# Substitutions in a nanobody against HMCES

The target is human abasic site processing protein HMCES: CGRTSCHLPRDVLTRACAYQDRRGQQRLPEWRDPDKYCPSYNKSPQSNSPVLLSRLHFEKDADSSERIIAPMRWGLVPSWFKESDPSKLQFNTTNCRSDTVMEKRSFKVPLGKGRRCVVLADGFYEWQRCQGTNQRQPYFIYFPQIKTEKSGSIGAADSPENWEKVWDNWRLLTMAGIFDCWEPPEGGDVLYSYTIITVDSCKGLSDIHHRMPAILDGEEAVSKWLDFGEVSTQEALKLIHPTENITFHAVSSVVNNSRNNTPECLAPV

The starting nanobody, numbered sequentially like the target rather than by an antibody scheme: EVQLVESGGRLVRTGGSLRLSCAASGFDFSTYAMGWFRQAPGKEREVVAAIALHGGITWHADFVKGRFTISRDNAKNTVYLQMNSLKPEDTAVYYCAARPMNMYDRPSDYNYWGQGTQVTVSS

Every structure and every change in binding described here is a computed prediction, not a measurement.

## Step 1: M101W

Problem: Met101 lies in the nanobody's CDR3 loop. What happens when its flexible side chain becomes tryptophan?

Solution: M101W ranks lower than the starting design, which remains the parent, meaning the best design so far. Met101 rests against the target's Arg15 and Ala18, whereas Trp101 cannot be placed with confidence. The broad, rigid indole may fit poorly where methionine can bend, but without a reliable structure that is only an inference.

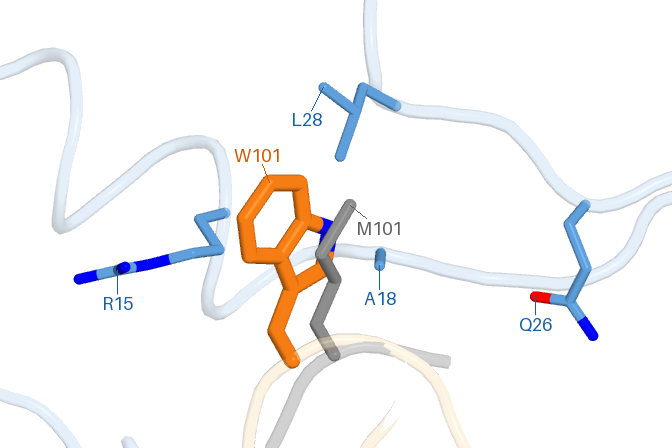
M101W with target residues Arg15, Ala18, Gln26 and Leu28, showing the old side chain in gray, the new one in orange and the target in blue. Only one of the repeated predictions is pictured each time, with dashes for its possible hydrogen bonds; the text goes by what most predictions agree on, which may be fewer bonds.

## Step 2: M101Y

Problem: How does tyrosine fare in place of the same Met101?

Solution: M101Y ranks higher and becomes the parent. Tyr101 keeps the packing against the target's Arg15 and Ala18 and also reaches Leu28. Nearby, binder Asn102 gains a hydrogen bond to the backbone of target Trp170. Binder Tyr32 loses its hydrogen bond to target Gln20, and binder Asp105 loses contact with target Ile146. A single aromatic ring plausibly covers this patch better than methionine while avoiding the bulk of tryptophan.

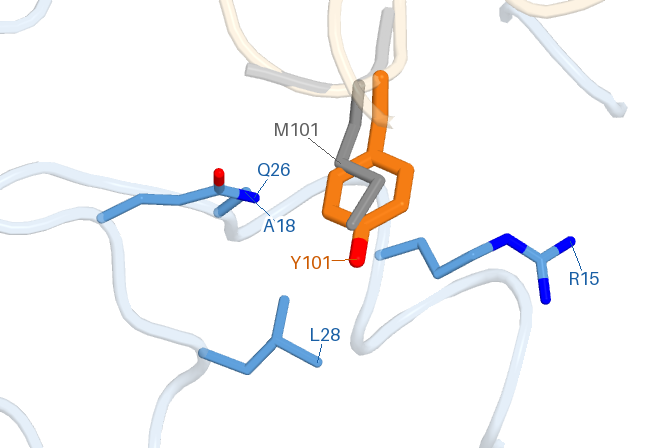
M101Y with target residues Arg15, Ala18, Gln26 and Leu28.

## Step 3: W59E

Problem: What follows when Trp59 in the binder's CDR2 is exchanged for glutamate?

Solution: W59E ranks far lower, so the parent stays. Trp59 lies against the target's Ile146 and Lys147 and hydrogen-bonds to the Lys147 backbone. No dependable arrangement emerges for Glu59. A carboxylate is probably a poor partner for the nonpolar Ile146, and it offers no ring face to pack with.

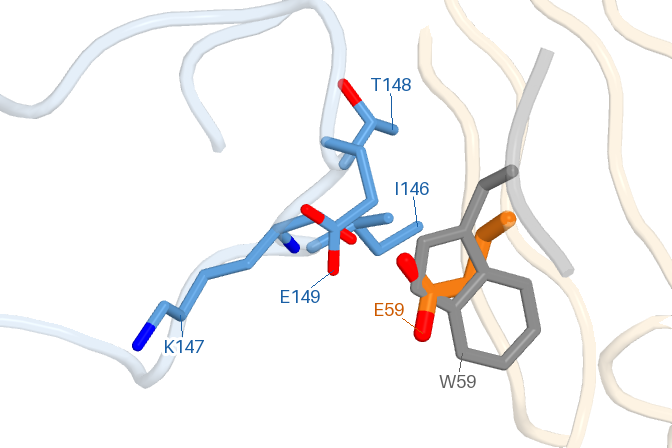
W59E with target residues Ile146, Lys147, Thr148 and Glu149.

## Step 4: N102Q

Problem: Glutamine carries the same amide as asparagine on a longer stem. What does that exchange do at CDR3 position 102?

Solution: The design ranks higher with N102Q, which is carried forward. Asn102 touches target Asn169 and hydrogen-bonds to the Trp170 backbone. Gln102 does the same, while adding packing against target Ala16 and a hydrogen bond to the Asp168 backbone. The longer reach seems to outweigh the loss of a salt bridge between binder Asp109 and target Arg171.

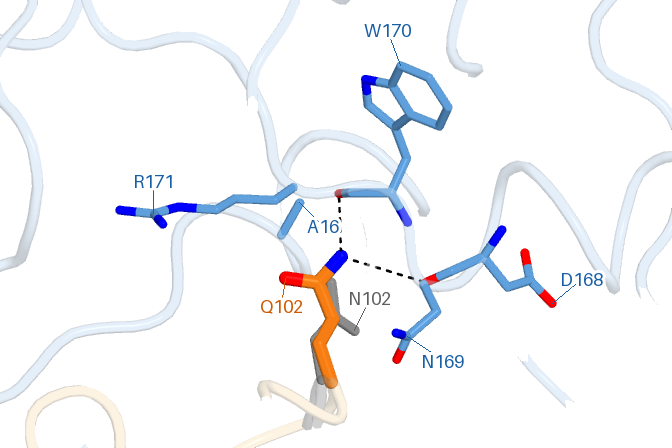
N102Q with target residues Ala16, Asp168, Asn169, Trp170 and Arg171.

## Step 5: T58N

Problem: How does the parent, now M101Y/N102Q, respond when Thr58 in CDR2 becomes asparagine?

Solution: T58N ranks about level and is not kept. Either residue makes a backbone-to-backbone hydrogen bond with target Glu149. That bond needs no particular side chain, which may explain the tolerance. Binder Ile57 picks up contact with target Glu164, to no evident benefit.

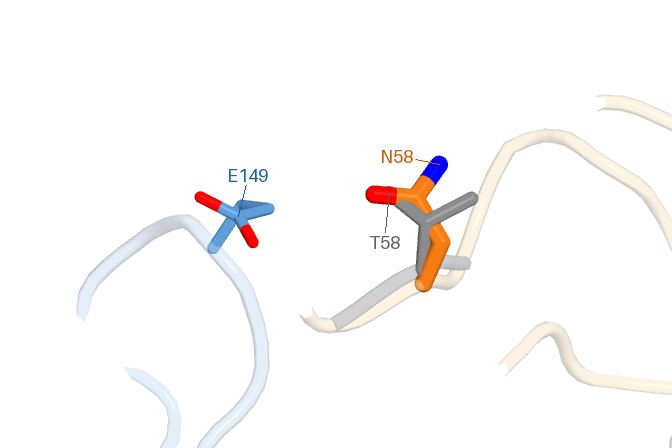
T58N with target residue Glu149.

## Step 6: R106H

Problem: What is the effect of histidine in place of Arg106 in CDR3?

Solution: With R106H the design ranks far lower, and arginine stays. Arg106 forms a salt bridge with target Asp217, although it also sits near the positive charge of target Arg171. The prediction leaves the placement of His106 uncertain. Histidine is shorter and mostly uncharged, so it probably cannot maintain the bridge, which appears to matter more than the nearby repulsion.

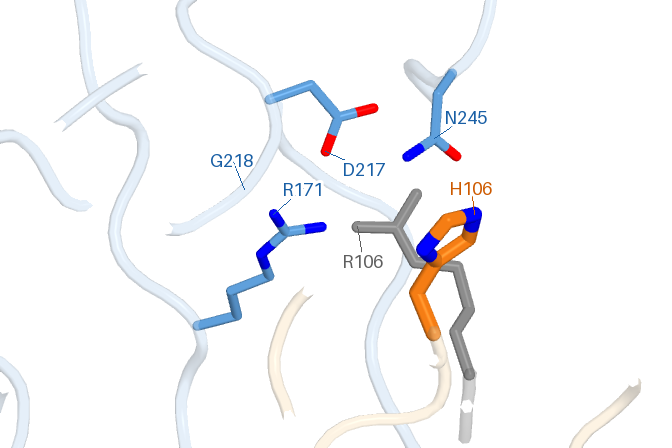
R106H with target residues Arg171, Asp217, Gly218 and Asn245.

## Step 7: L53N

Problem: Leu53 is a nonpolar residue in CDR2. How does polar asparagine compare?

Solution: L53N leaves the ranking essentially unchanged, and the parent stands. Neither leucine nor asparagine makes lasting contact with the target, so there is presumably little to lose locally. Hydrogen bonds form from binder Thr31 to target Gln26 and from binder Tyr112 to the backbone of target Gly24, without lifting the design.

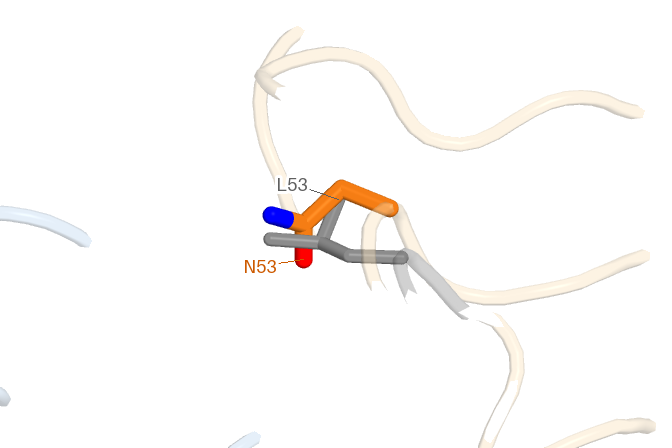
L53N, with no target residue near enough to be drawn.

## Step 8: L53W

Problem: What if Leu53 becomes tryptophan?

Solution: L53W ranks higher and joins the parent. Where leucine has no stable partner, Trp53 packs against target Arg15. Its neighbor His54 also gains a hydrogen bond to target Asp168. The large indole likely spans a gap that leucine and asparagine cannot, and aromatic faces generally pair well with arginine.

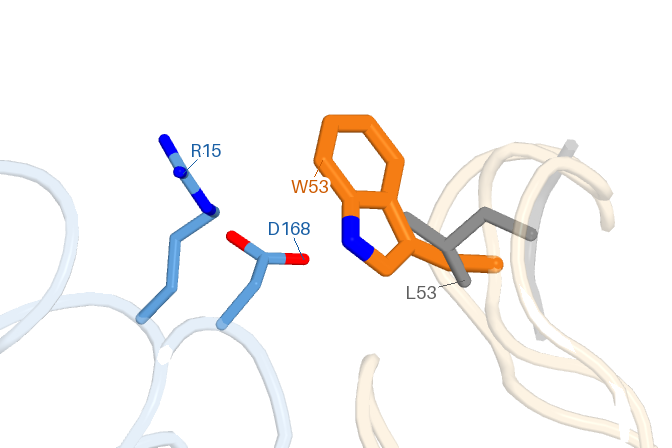
L53W with target residues Arg15 and Asp168.

## Step 9: I57L

Problem: The parent now carries L53W/M101Y/N102Q. What comes of replacing Ile57 in CDR2 with its isomer leucine?

Solution: I57L ranks alongside the parent and is set aside. Ile57 touches the target's Thr148 and Lys165, and Leu57 extends that contact to Asp168. Binder His60 gains packing against target Glu149, while binder Gln102 loses its hydrogen bond to the backbone of target Asp168. These small shifts may cancel out.

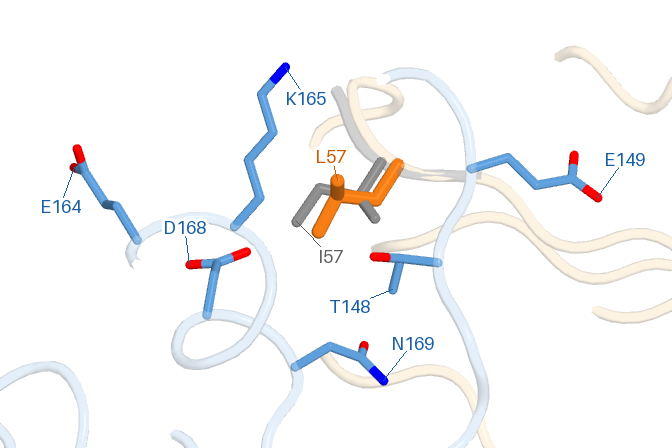
I57L with nearby target residues, including Thr148, Lys165 and Asp168.

## Step 10: W59F

Problem: How does phenylalanine serve in place of the binder's Trp59?

Solution: W59F ranks about the same, so tryptophan remains. Phe59 still packs against the target's Ile146 and Lys147, but its ring has no donor for the hydrogen bond to the Lys147 backbone. Lys65 in the binder's framework also comes near the like-charged Lys147. Taken with the glutamate result, this suggests that ring packing supplies much of the position's value.

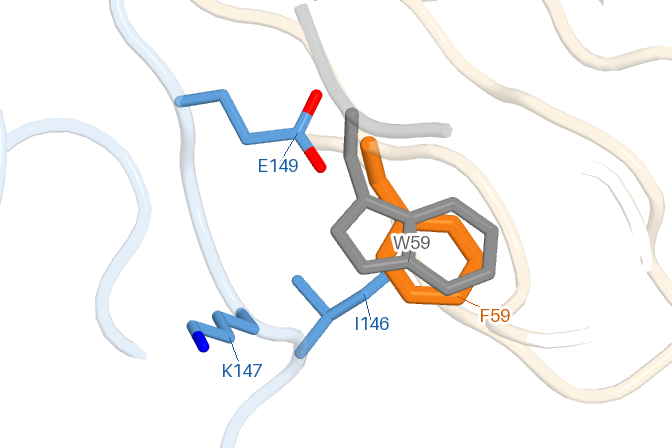
W59F with target residues Ile146, Lys147 and Glu149.

## Step 11: W59H

Problem: Where does the design rank when Trp59 becomes histidine?

Solution: W59H ranks higher, giving a new parent. Like tryptophan, His59 lies against the target's Ile146 and Lys147 and hydrogen-bonds to the Lys147 backbone. Elsewhere, binder Gln102 gives up its bond to the backbone of target Asp168, so the contacts alone do not explain the gain. Histidine may benefit from combining a compact ring, as in phenylalanine, with a hydrogen-bond donor, as in tryptophan.

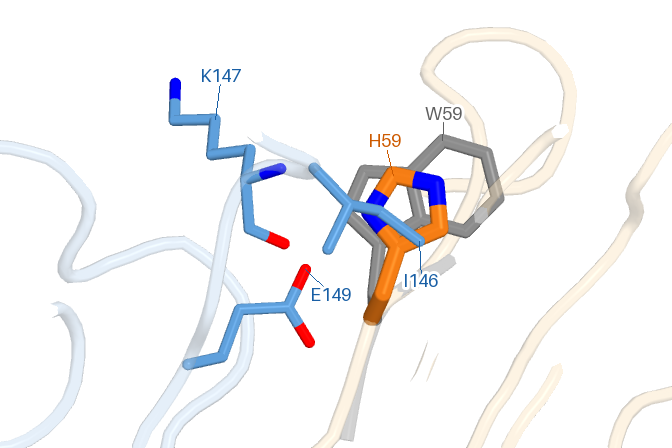
W59H with target residues Ile146, Lys147 and Glu149.

## Step 12: G56T

Problem: Gly56 in CDR2 has no side chain. What happens when it becomes threonine?

Solution: The ranking holds about steady with G56T, which is not adopted. Both residues bond through their backbone to the backbone of target Ser151. Around them, binder Ile57 trades target Asn169 for Thr148 and Asp168. The bonding to target Glu149 also rearranges, with binder Thr58 shifting a bond to that residue's backbone and binder His60 losing the bond from its own backbone. The loop seems to accommodate threonine without profiting from it.

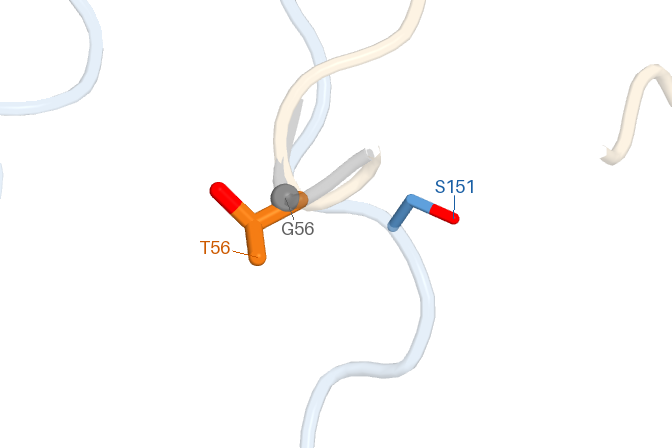
G56T with target residue Ser151.

## Step 13: I57K

Problem: What does a positively charged lysine do in place of the binder's Ile57?

Solution: I57K ranks roughly even with the parent, which keeps isoleucine. In this parent, Ile57 rests on the target's Lys165 and Asn169. Lys57 packs against Lys165, hydrogen-bonds to the backbones of Lys165 and Val166, and forms a salt bridge with Asp168. Binder His54 and Gln102 also gain contacts with Asp168. The cost of stripping water from lysine and restraining its long chain may offset these additions.

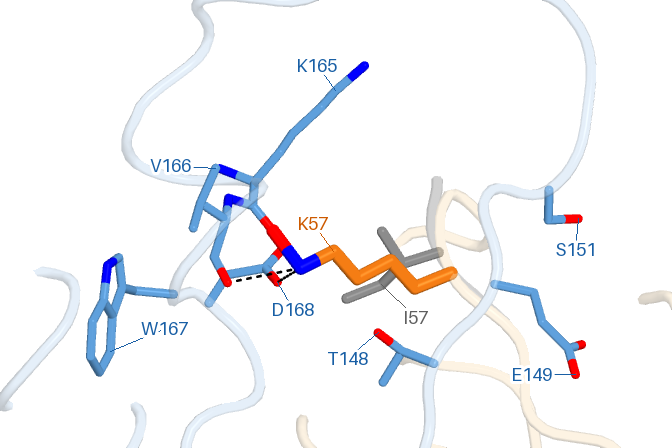
I57K with nearby target residues, including Lys165, Val166 and Asp168.

## Step 14: Y101D

Problem: How does the design respond when Tyr101 in CDR3 becomes negatively charged aspartate?

Solution: Y101D ranks lower, and tyrosine is retained. Tyr101 here packs against the target's Arg15 and Ala18. Asp101 keeps those contacts and adds a salt bridge to Arg15. In CDR1, the Thr31 backbone gains a hydrogen bond to target Gln26, and Tyr32 gains a hydrogen bond and packing with target Gln20. These contacts do not account for the drop. Perhaps the salt bridge cannot repay the cost of partly burying a charge and giving up the ring's surface.

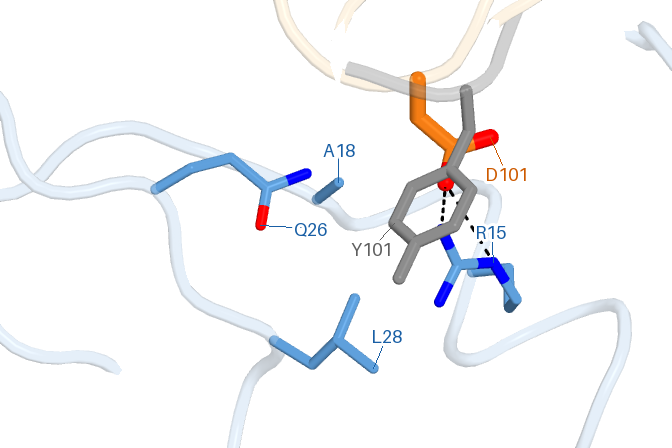
Y101D with target residues Arg15, Ala18, Gln26 and Leu28.

## The highest-ranked design

The best design of the series carries L53W/W59H/M101Y/N102Q. It ranks far higher than the start, and its interface is predicted with confidence.

Its sequence: EVQLVESGGRLVRTGGSLRLSCAASGFDFSTYAMGWFRQAPGKEREVVAAIAWHGGITHHADFVKGRFTISRDNAKNTVYLQMNSLKPEDTAVYYCAARPYQMYDRPSDYNYWGQGTQVTVSS

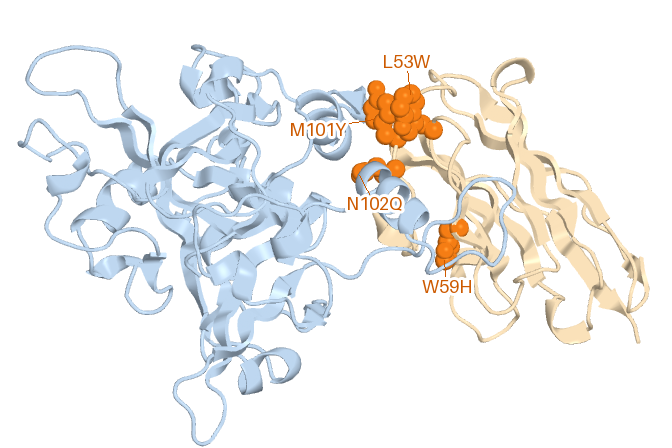
The whole final complex, with HMCES in pale blue, the nanobody in pale orange and the side chains that differ from the start as orange spheres.

## What HMCES wants from a binder

The predictions favor an interface carried mainly by CDR2 and CDR3. In CDR3, they prefer tyrosine at 101 against the target's Arg15 and Ala18, glutamine at 102 to reach Ala16 and the loop around Asn169, and arginine at 106 to pair with Asp217. In CDR2, they prefer a large aromatic at 53 to reach target Arg15, and a ring at 59 against Ile146 and Lys147, with histidine the best of those tried.

Binder positions 56, 57 and 58 tolerate the substitutions tried but gain nothing clear from them. The choices to avoid are tryptophan or aspartate at 101 and, above all, glutamate at 59 or histidine at 106. New salt bridges at 57 and 101 do not improve predicted binding, so the predictions appear to favor side chains of suitable size and reach over added charge.